# Reading a Glutaredoxin Surface Through a Minibinder

How do you grip a surface that is both charged and greasy? Our target, a bacterial glutaredoxin family protein, mixes acidic side chains with aromatic rings, and a binder has to accommodate both. We start with a helical minibinder of 92 residues. The structures and binding effects you will meet are model predictions, not experimental findings.

Here is the target: MSNQNRLIVYYREGCHLCEQMVASLHQEQVKHQASVQFEIEIIDIDDDPELVQKYDVDVPVVMYQNEVIFYHFFDAEEFKNTLRYFQHKTPLKKMK

And here is the starting binder: DSIIRRIIAILEFLIRIFSRILERIEGDERLEDIFRAIRRIVRLLRTIKRFLQEEGEDDKEYRRILIRLIQKLFEALQELFREIRRFRRRIQ

Folding the sequences together gives this model.
Amino acid sequence: MSNQNRLIVYYREGCHLCEQMVASLHQEQVKHQASVQFEIEIIDIDDDPELVQKYDVDVPVVMYQNEVIFYHFFDAEEFKNTLRYFQHKTPLKKMK
Amino acid sequence: DSIIRRIIAILEFLIRIFSRILERIEGDERLEDIFRAIRRIVRLLRTIKRFLQEEGEDDKEYRRILIRLIQKLFEALQELFREIRRFRRRIQ
Repeated sequence: MSNQNRLIVYYREGCHLCEQMVASLHQEQVKHQASVQFEIEIIDIDDDPELVQKYDVDVPVVMYQNEVIFYHFFDAEEFKNTLRYFQHKTPLKKMK
Repeated sequence: DSIIRRIIAILEFLIRIFSRILERIEGDERLEDIFRAIRRIVRLLRTIKRFLQEEGEDDKEYRRILIRLIQKLFEALQELFREIRRFRRRIQ
């Protein structure tokens, strides 16, 4: 929560859409590494019955700062807007 | 003709309307909670649209996921109305 550029991915092994989501997020991480850096934390919901109850139907779920930004599909246009919005609230670099 | 095609057209229309509103209110601190509520709606509309375009098979799992997405959309709309009501009380 205190880490500004951290994405949490709730995922399940064997989930085709989950694999696509993680791959897309890693591609964005590499693509933007010169301008912004962020971490991707992957949580297997099957390790916690409470997470299964909460996210079983919804996976993959991508969260940023306690807000869900994606259910099921990566959306490149929404990711750019969301990340830009959250970066503007960060004093880091101050846009030079 | 297709019911799915008609639903997708409605979703596209709604996305355009809500996105236009987001553009108008972006940056206004008084409307930040409303902005975030509308953005959640747009994300859900885009997810539902893509689901209908890419997952078109009708089986139990498809229907379960679609119903859940629609429930989330309805809840997001309710939250938007609550945020609008909260805003109105603040300016009265």

Each trial makes swaps in the best binder so far, which we call the template. Swaps come in groups, so an outcome belongs to the whole group.

## Trial 1: E32D and R68L

The binder's Glu32 hydrogen-bonds to the target's Tyr85, while Arg68 lies against the target's Val57 and pairs with Asp58. With these swaps, the template is predicted to be by far the better binder. The variant finds no convincing pose; a shorter acid and a lost charge are both plausible causes.

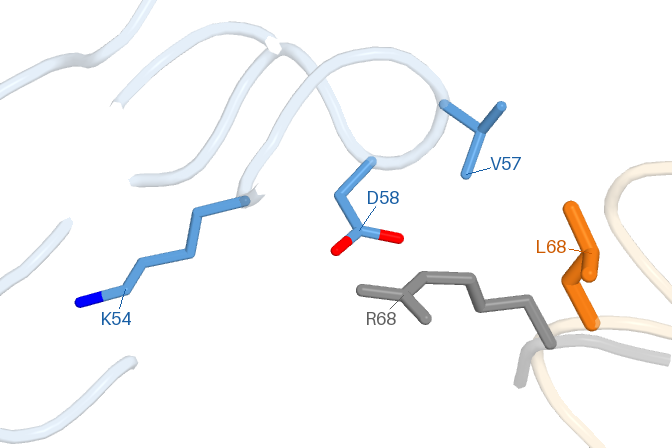
R68L near the target's Lys54, Val57 and Asp58, with the old side chain gray, the new one orange and target residues blue. In every panel, a dashed line is a polar contact in that particular model; the description keeps to bonds found in a majority of the models.

## Trial 2: L44K and F51M

Leu44 and Phe51 rest on the target's Tyr71 and Phe73, respectively. After these swaps, the complex is expected to form much less readily. No reliable pose emerges. Lysine may be costly where leucine covers a ring.

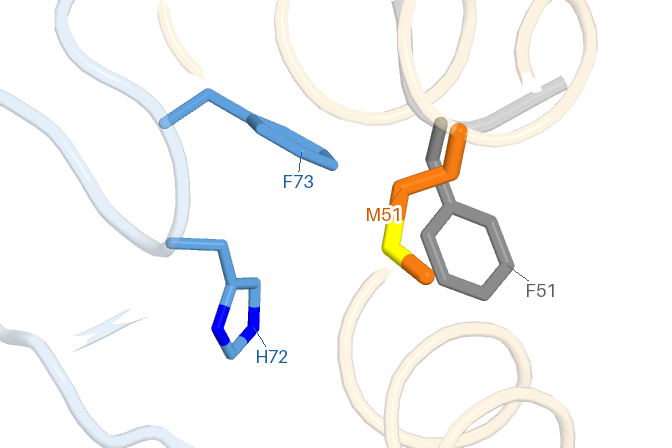
F51M beside the target's His72 and Phe73.

## Trial 3: L44E and L69W

Leu44 meets the target's Tyr71, and Leu69 its His72. The variant's modelled engagement is far weaker than the template's. Yet Glu44 hydrogen-bonds to Tyr71, and Trp69 to the target's Asp58. These gains may not repay burying an acid and losing Arg40's salt bridge to the target's Glu67.

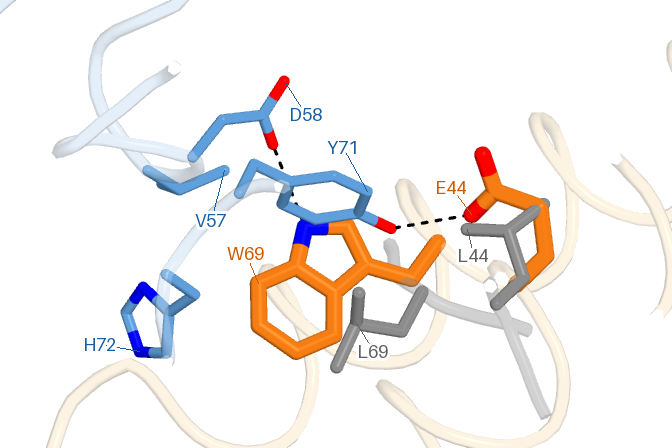
L69W and L44E among the target's Val57, Asp58, Tyr71 and His72.

## Trial 4: E54I, L69R and K72R

Glu54 grazes the target's Phe73, Leu69 touches its His72, and Lys72 pairs with its Asp58 while leaning on Tyr71. According to the prediction, this variant binds far worse. Its placement is uncertain, but putting two bulky, charged arginines close together could be the difficulty.

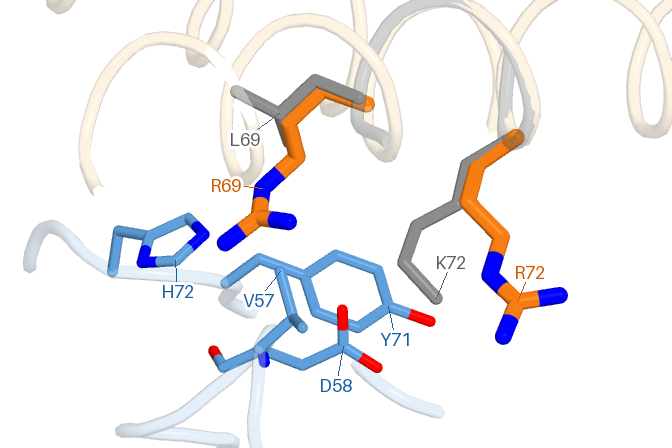
K72R and L69R laid onto the template's pose, near the target's Asp58, Tyr71 and His72.

## Trial 5: E32V and R46N

Glu32 bonds to the target's Tyr85, and Arg46 bridges its Asp75 and Glu78. These swaps are expected to make the binder far inferior. The pose shifts, Val32 only brushes the target's Lys93, and Asn46 holds nothing steadily. Asparagine presumably lacks the reach and charge for those acids.

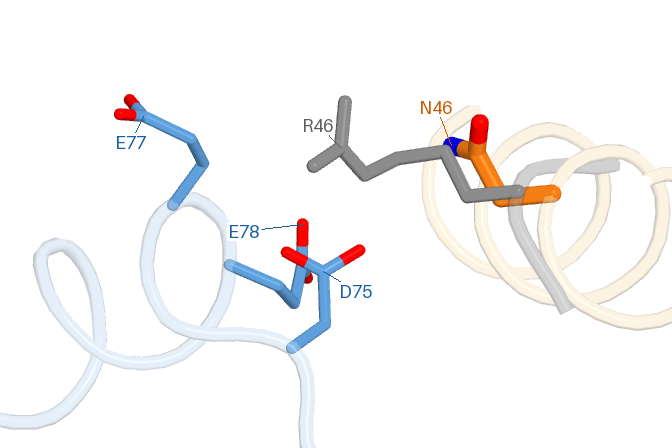
R46N with the target's Asp75, Glu77 and Glu78.

## Trial 6: R39H, R43S and L44I

Arg39 and Arg43 both pair with the target's Glu78, and Leu44 sits on its Tyr71. Predicted binding: sharply down against the template. The model cannot settle on a pose, perhaps because Glu78 loses both arginines at once.

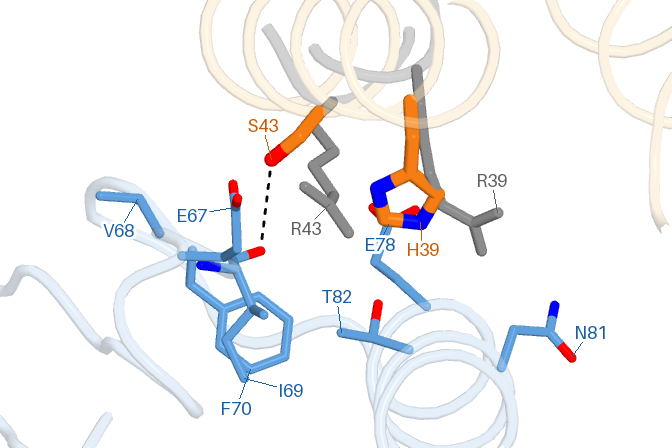
R43S and R39H near the target's Ile69, Glu78, Asn81 and Thr82.

## Trial 7: R36I, L44F and L69I

Arg36 skims the target's Tyr85; the leucines contact its Tyr71 and His72. Make these swaps, and the template should remain much the better binder in the model. No dependable pose appears. Both leucine replacements are hydrophobic, so shape may matter too.

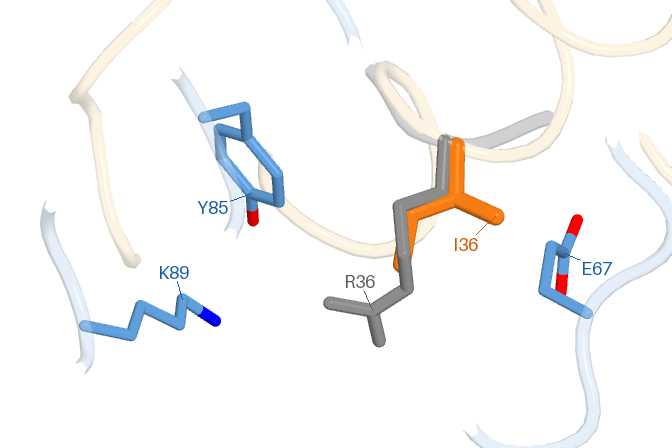
R36I laid onto the template's pose, near the target's Glu67, Tyr85 and Lys89.

## Trial 8: F51W and R64Y

Phe51 rests on the target's Phe73, and Arg64 hardly reaches its Val57. The complex is predicted to form about as readily as before. Trp51 extends to the target's Leu17 and His72, and Tyr64 settles on Val57. The loss of Arg39's salt bridge to the target's Glu78 may offset that packing. We keep the template.

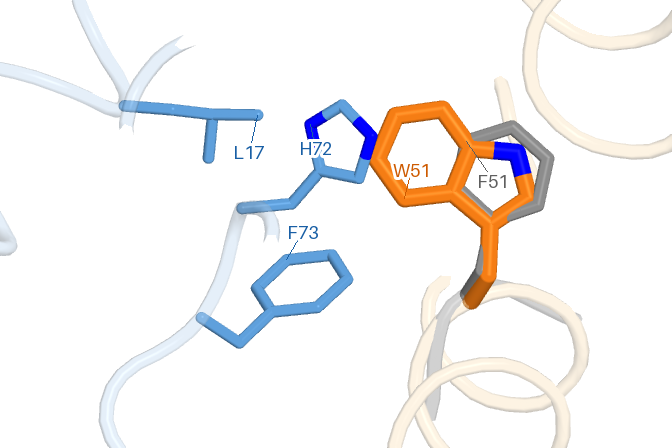
F51W with the target's Leu17, His72 and Phe73.

## Trial 9: R64Q, R68Q and K72E

Arg64 lies near the target's Val57, while Arg68 and Lys72 share its Asp58. The computed engagement is far weaker, and the variant has no trustworthy pose. A likely reason is that Asp58 loses its partners and gains an acidic neighbour.

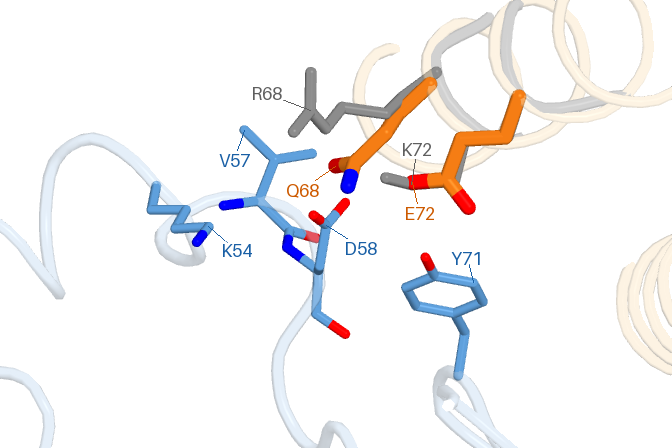
R68Q and K72E laid onto the template's pose, near the target's Val57, Asp58 and Tyr71.

## Trial 10: R6I and K72L

Arg6 has no lasting target contact; Lys72 touches the target's Asp58 and Tyr71. The prediction has this variant binding worse. Ile6 stays off the target, and Leu72 keeps the ring contact without the salt bridge, suggesting that lysine's charge matters.

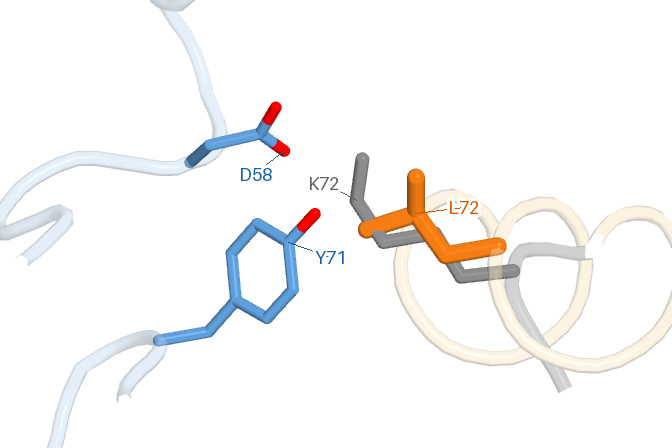
K72L beside the target's Asp58 and Tyr71.

## Trial 11: F35Y, R36M and I65M

Phe35 and Arg36 just brush the target's Tyr85, and Ile65 touches its His72. These swaps make the binder superior in the model, and this becomes our template. Met36 lies against the target's Glu67, Met65 keeps His72, and Leu69 gains the target's Tyr71; Tyr35 has no steady partner. Flexible methionines may let the helices fit more snugly.

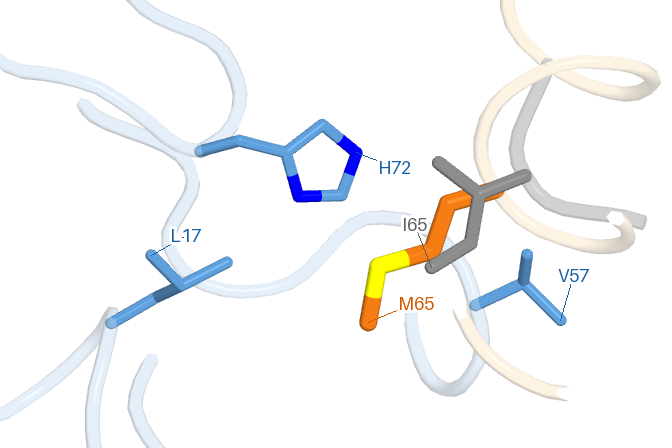
I65M near the target's Leu17, Val57 and His72.

## Trial 12: D33G and L44Q

Asp33 has no regular partner, and Leu44 still covers the target's Tyr71. Predicted binding: far below the new template. Gln44 hydrogen-bonds to Tyr71, but Arg43 and Arg46 lose salt bridges to the target's Glu78 and Glu77, respectively. A polar side chain may fit poorly here, and glycine may loosen the helix.

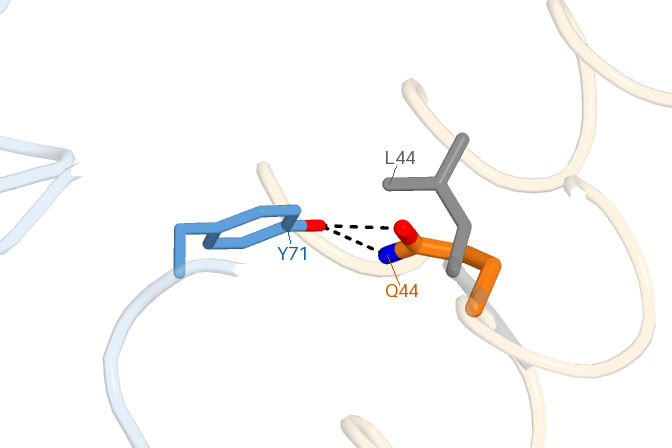
L44Q against the target's Tyr71.

## Trial 13: E32Y and R40D

Glu32 now grazes the target's Lys94, and Arg40 pairs with its Glu67. With these swaps, the template is expected to stay far ahead as a binder. Tyr32 makes only glancing contacts, while Asp40 puts a negative charge beside Glu67, probably turning attraction into repulsion.

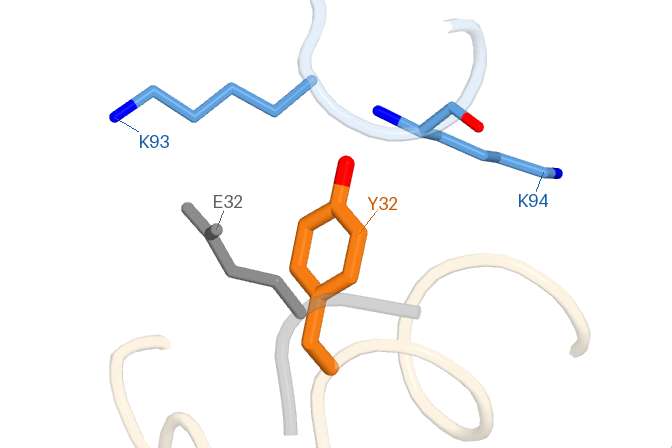
E32Y near the target's Lys93 and Lys94.

## Trial 14: Y62F, E79D and R88I

These three residues on the binder's third helix have no steady hold on the target. The complex is predicted to form about as readily after the swaps. The replacements make no steady contacts either, which likely explains it. The template stays.

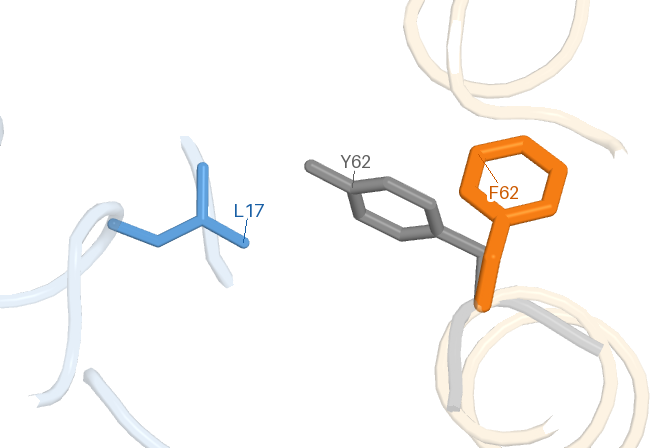
Y62F with the target's Leu17.

## Trial 15: M36S and R39I

Met36 rests on the target's Glu67, and Arg39 pairs with its Glu78. The variant's modelled engagement is weaker. Neither replacement keeps a steady contact, and Arg46 lets go of the target's Glu77. Lost reach and lost charge probably both contribute.

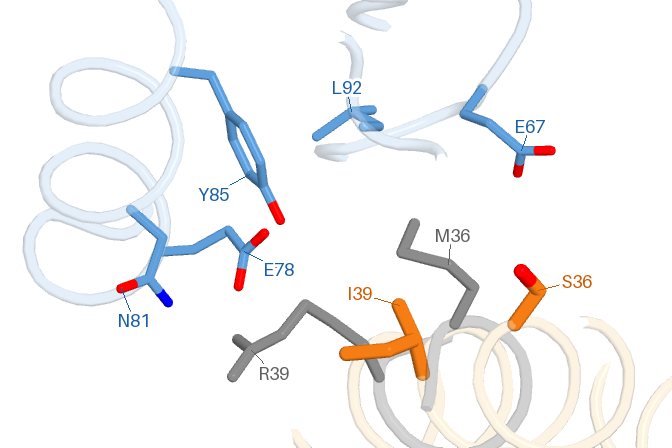
M36S and R39I near the target's Glu67, Glu78 and Tyr85.

## Trial 16: E26I and F51L

Glu26, in a binder loop, pairs with the target's Arg84; Phe51 touches its His72 and Phe73. According to the prediction, this variant binds better, so it becomes the template. Ile26 merely brushes the target's Tyr85, and Leu51 keeps only Phe73. Those contacts don't explain the gain, though elsewhere Glu32 bonds to Tyr85 and Arg46 pairs with the target's Glu78.

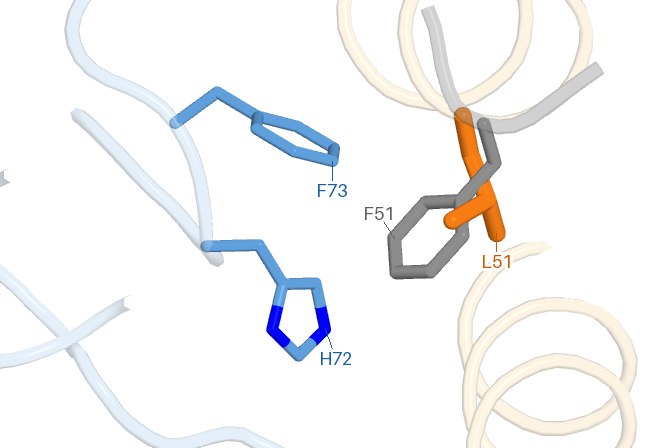
F51L beside the target's His72 and Phe73.

## Trial 17: T47S and K72P

Thr47 and Lys72 both lean on the target's Tyr71, and Lys72 pairs with its Asp58. These swaps are expected to leave the binder far inferior. Ser47 hydrogen-bonds to Tyr71's backbone, but Pro72 gives up the salt bridge and probably distorts its helix.

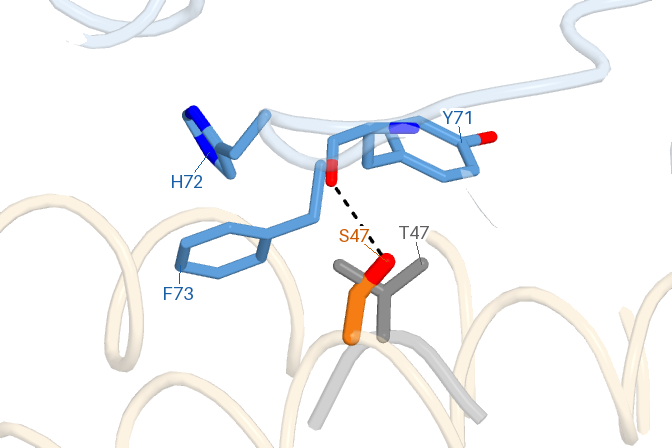
T47S near the target's Tyr71, His72 and Phe73.

## Trial 18: I26F and E29R

In the binder's loop, Ile26 skims the target's Tyr85, and Glu29 has no steady partner. Predicted binding: up, and we carry both swaps forward. Phe26 nestles against the target's Arg84, Tyr85 and His88, and Glu23 now pairs with Arg84. Arg29 makes no lasting contact, so the ring is the likelier contributor, though it is never tried alone.

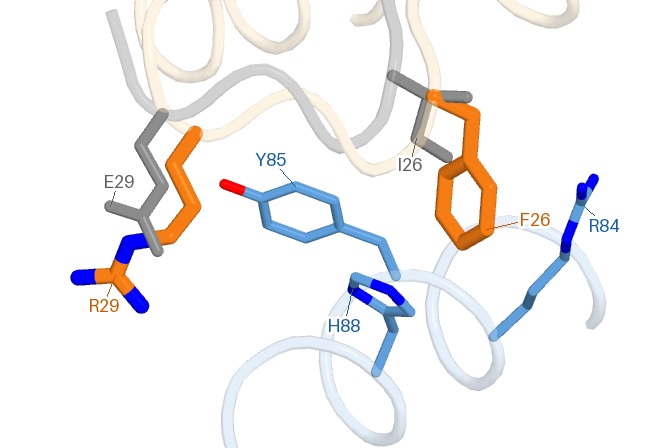
I26F and E29R near the target's Arg84, Tyr85 and His88.

## What this target wants

That variant is our best overall, with a confidently modelled interface and far better predicted binding than the start. It carries E26F, E29R, F35Y, R36M, F51L and I65M.

Here is its sequence: DSIIRRIIAILEFLIRIFSRILERIFGDRRLEDIYMAIRRIVRLLRTIKRLLQEEGEDDKEYRRMLIRLIQKLFEALQELFREIRRFRRRIQ

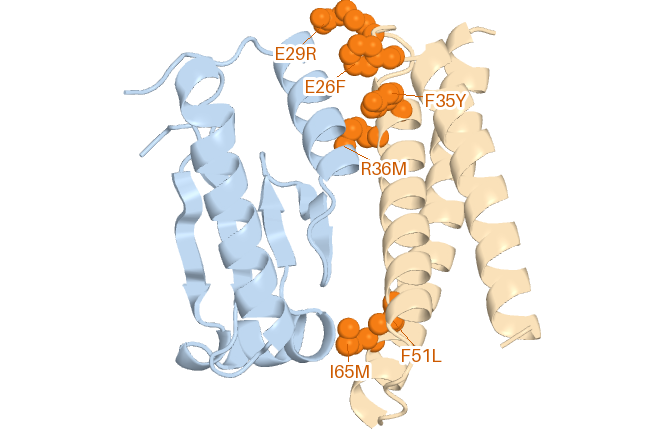
The final complex, with the target pale blue, the binder pale orange and side chains that differ from the start as orange spheres.

The predictions favor long, positive side chains facing the target's acids. On the binder's second helix, Arg39, Arg40, Arg43 and Arg46 serve the target's Glu67, Asp75, Glu77 and Glu78. On the third, Arg68 and Lys72 hold its Asp58.

Against the target's rings, they favor nonpolar packing: Leu44 on Tyr71, Leu51 on Phe73, and Met65 and Leu69 on His72. Around the target's Tyr85, they favor Met36 and an aromatic residue at binder position 26.

They disfavor removing or reversing those positive charges, and putting proline or glycine into the helices. Every variant replacing Leu44 or Leu69 fares far worse in the model, though always alongside other swaps. And be wary of trading a good nonpolar fit for a hydrogen bond: here, a new bond is no guarantee of better predicted binding.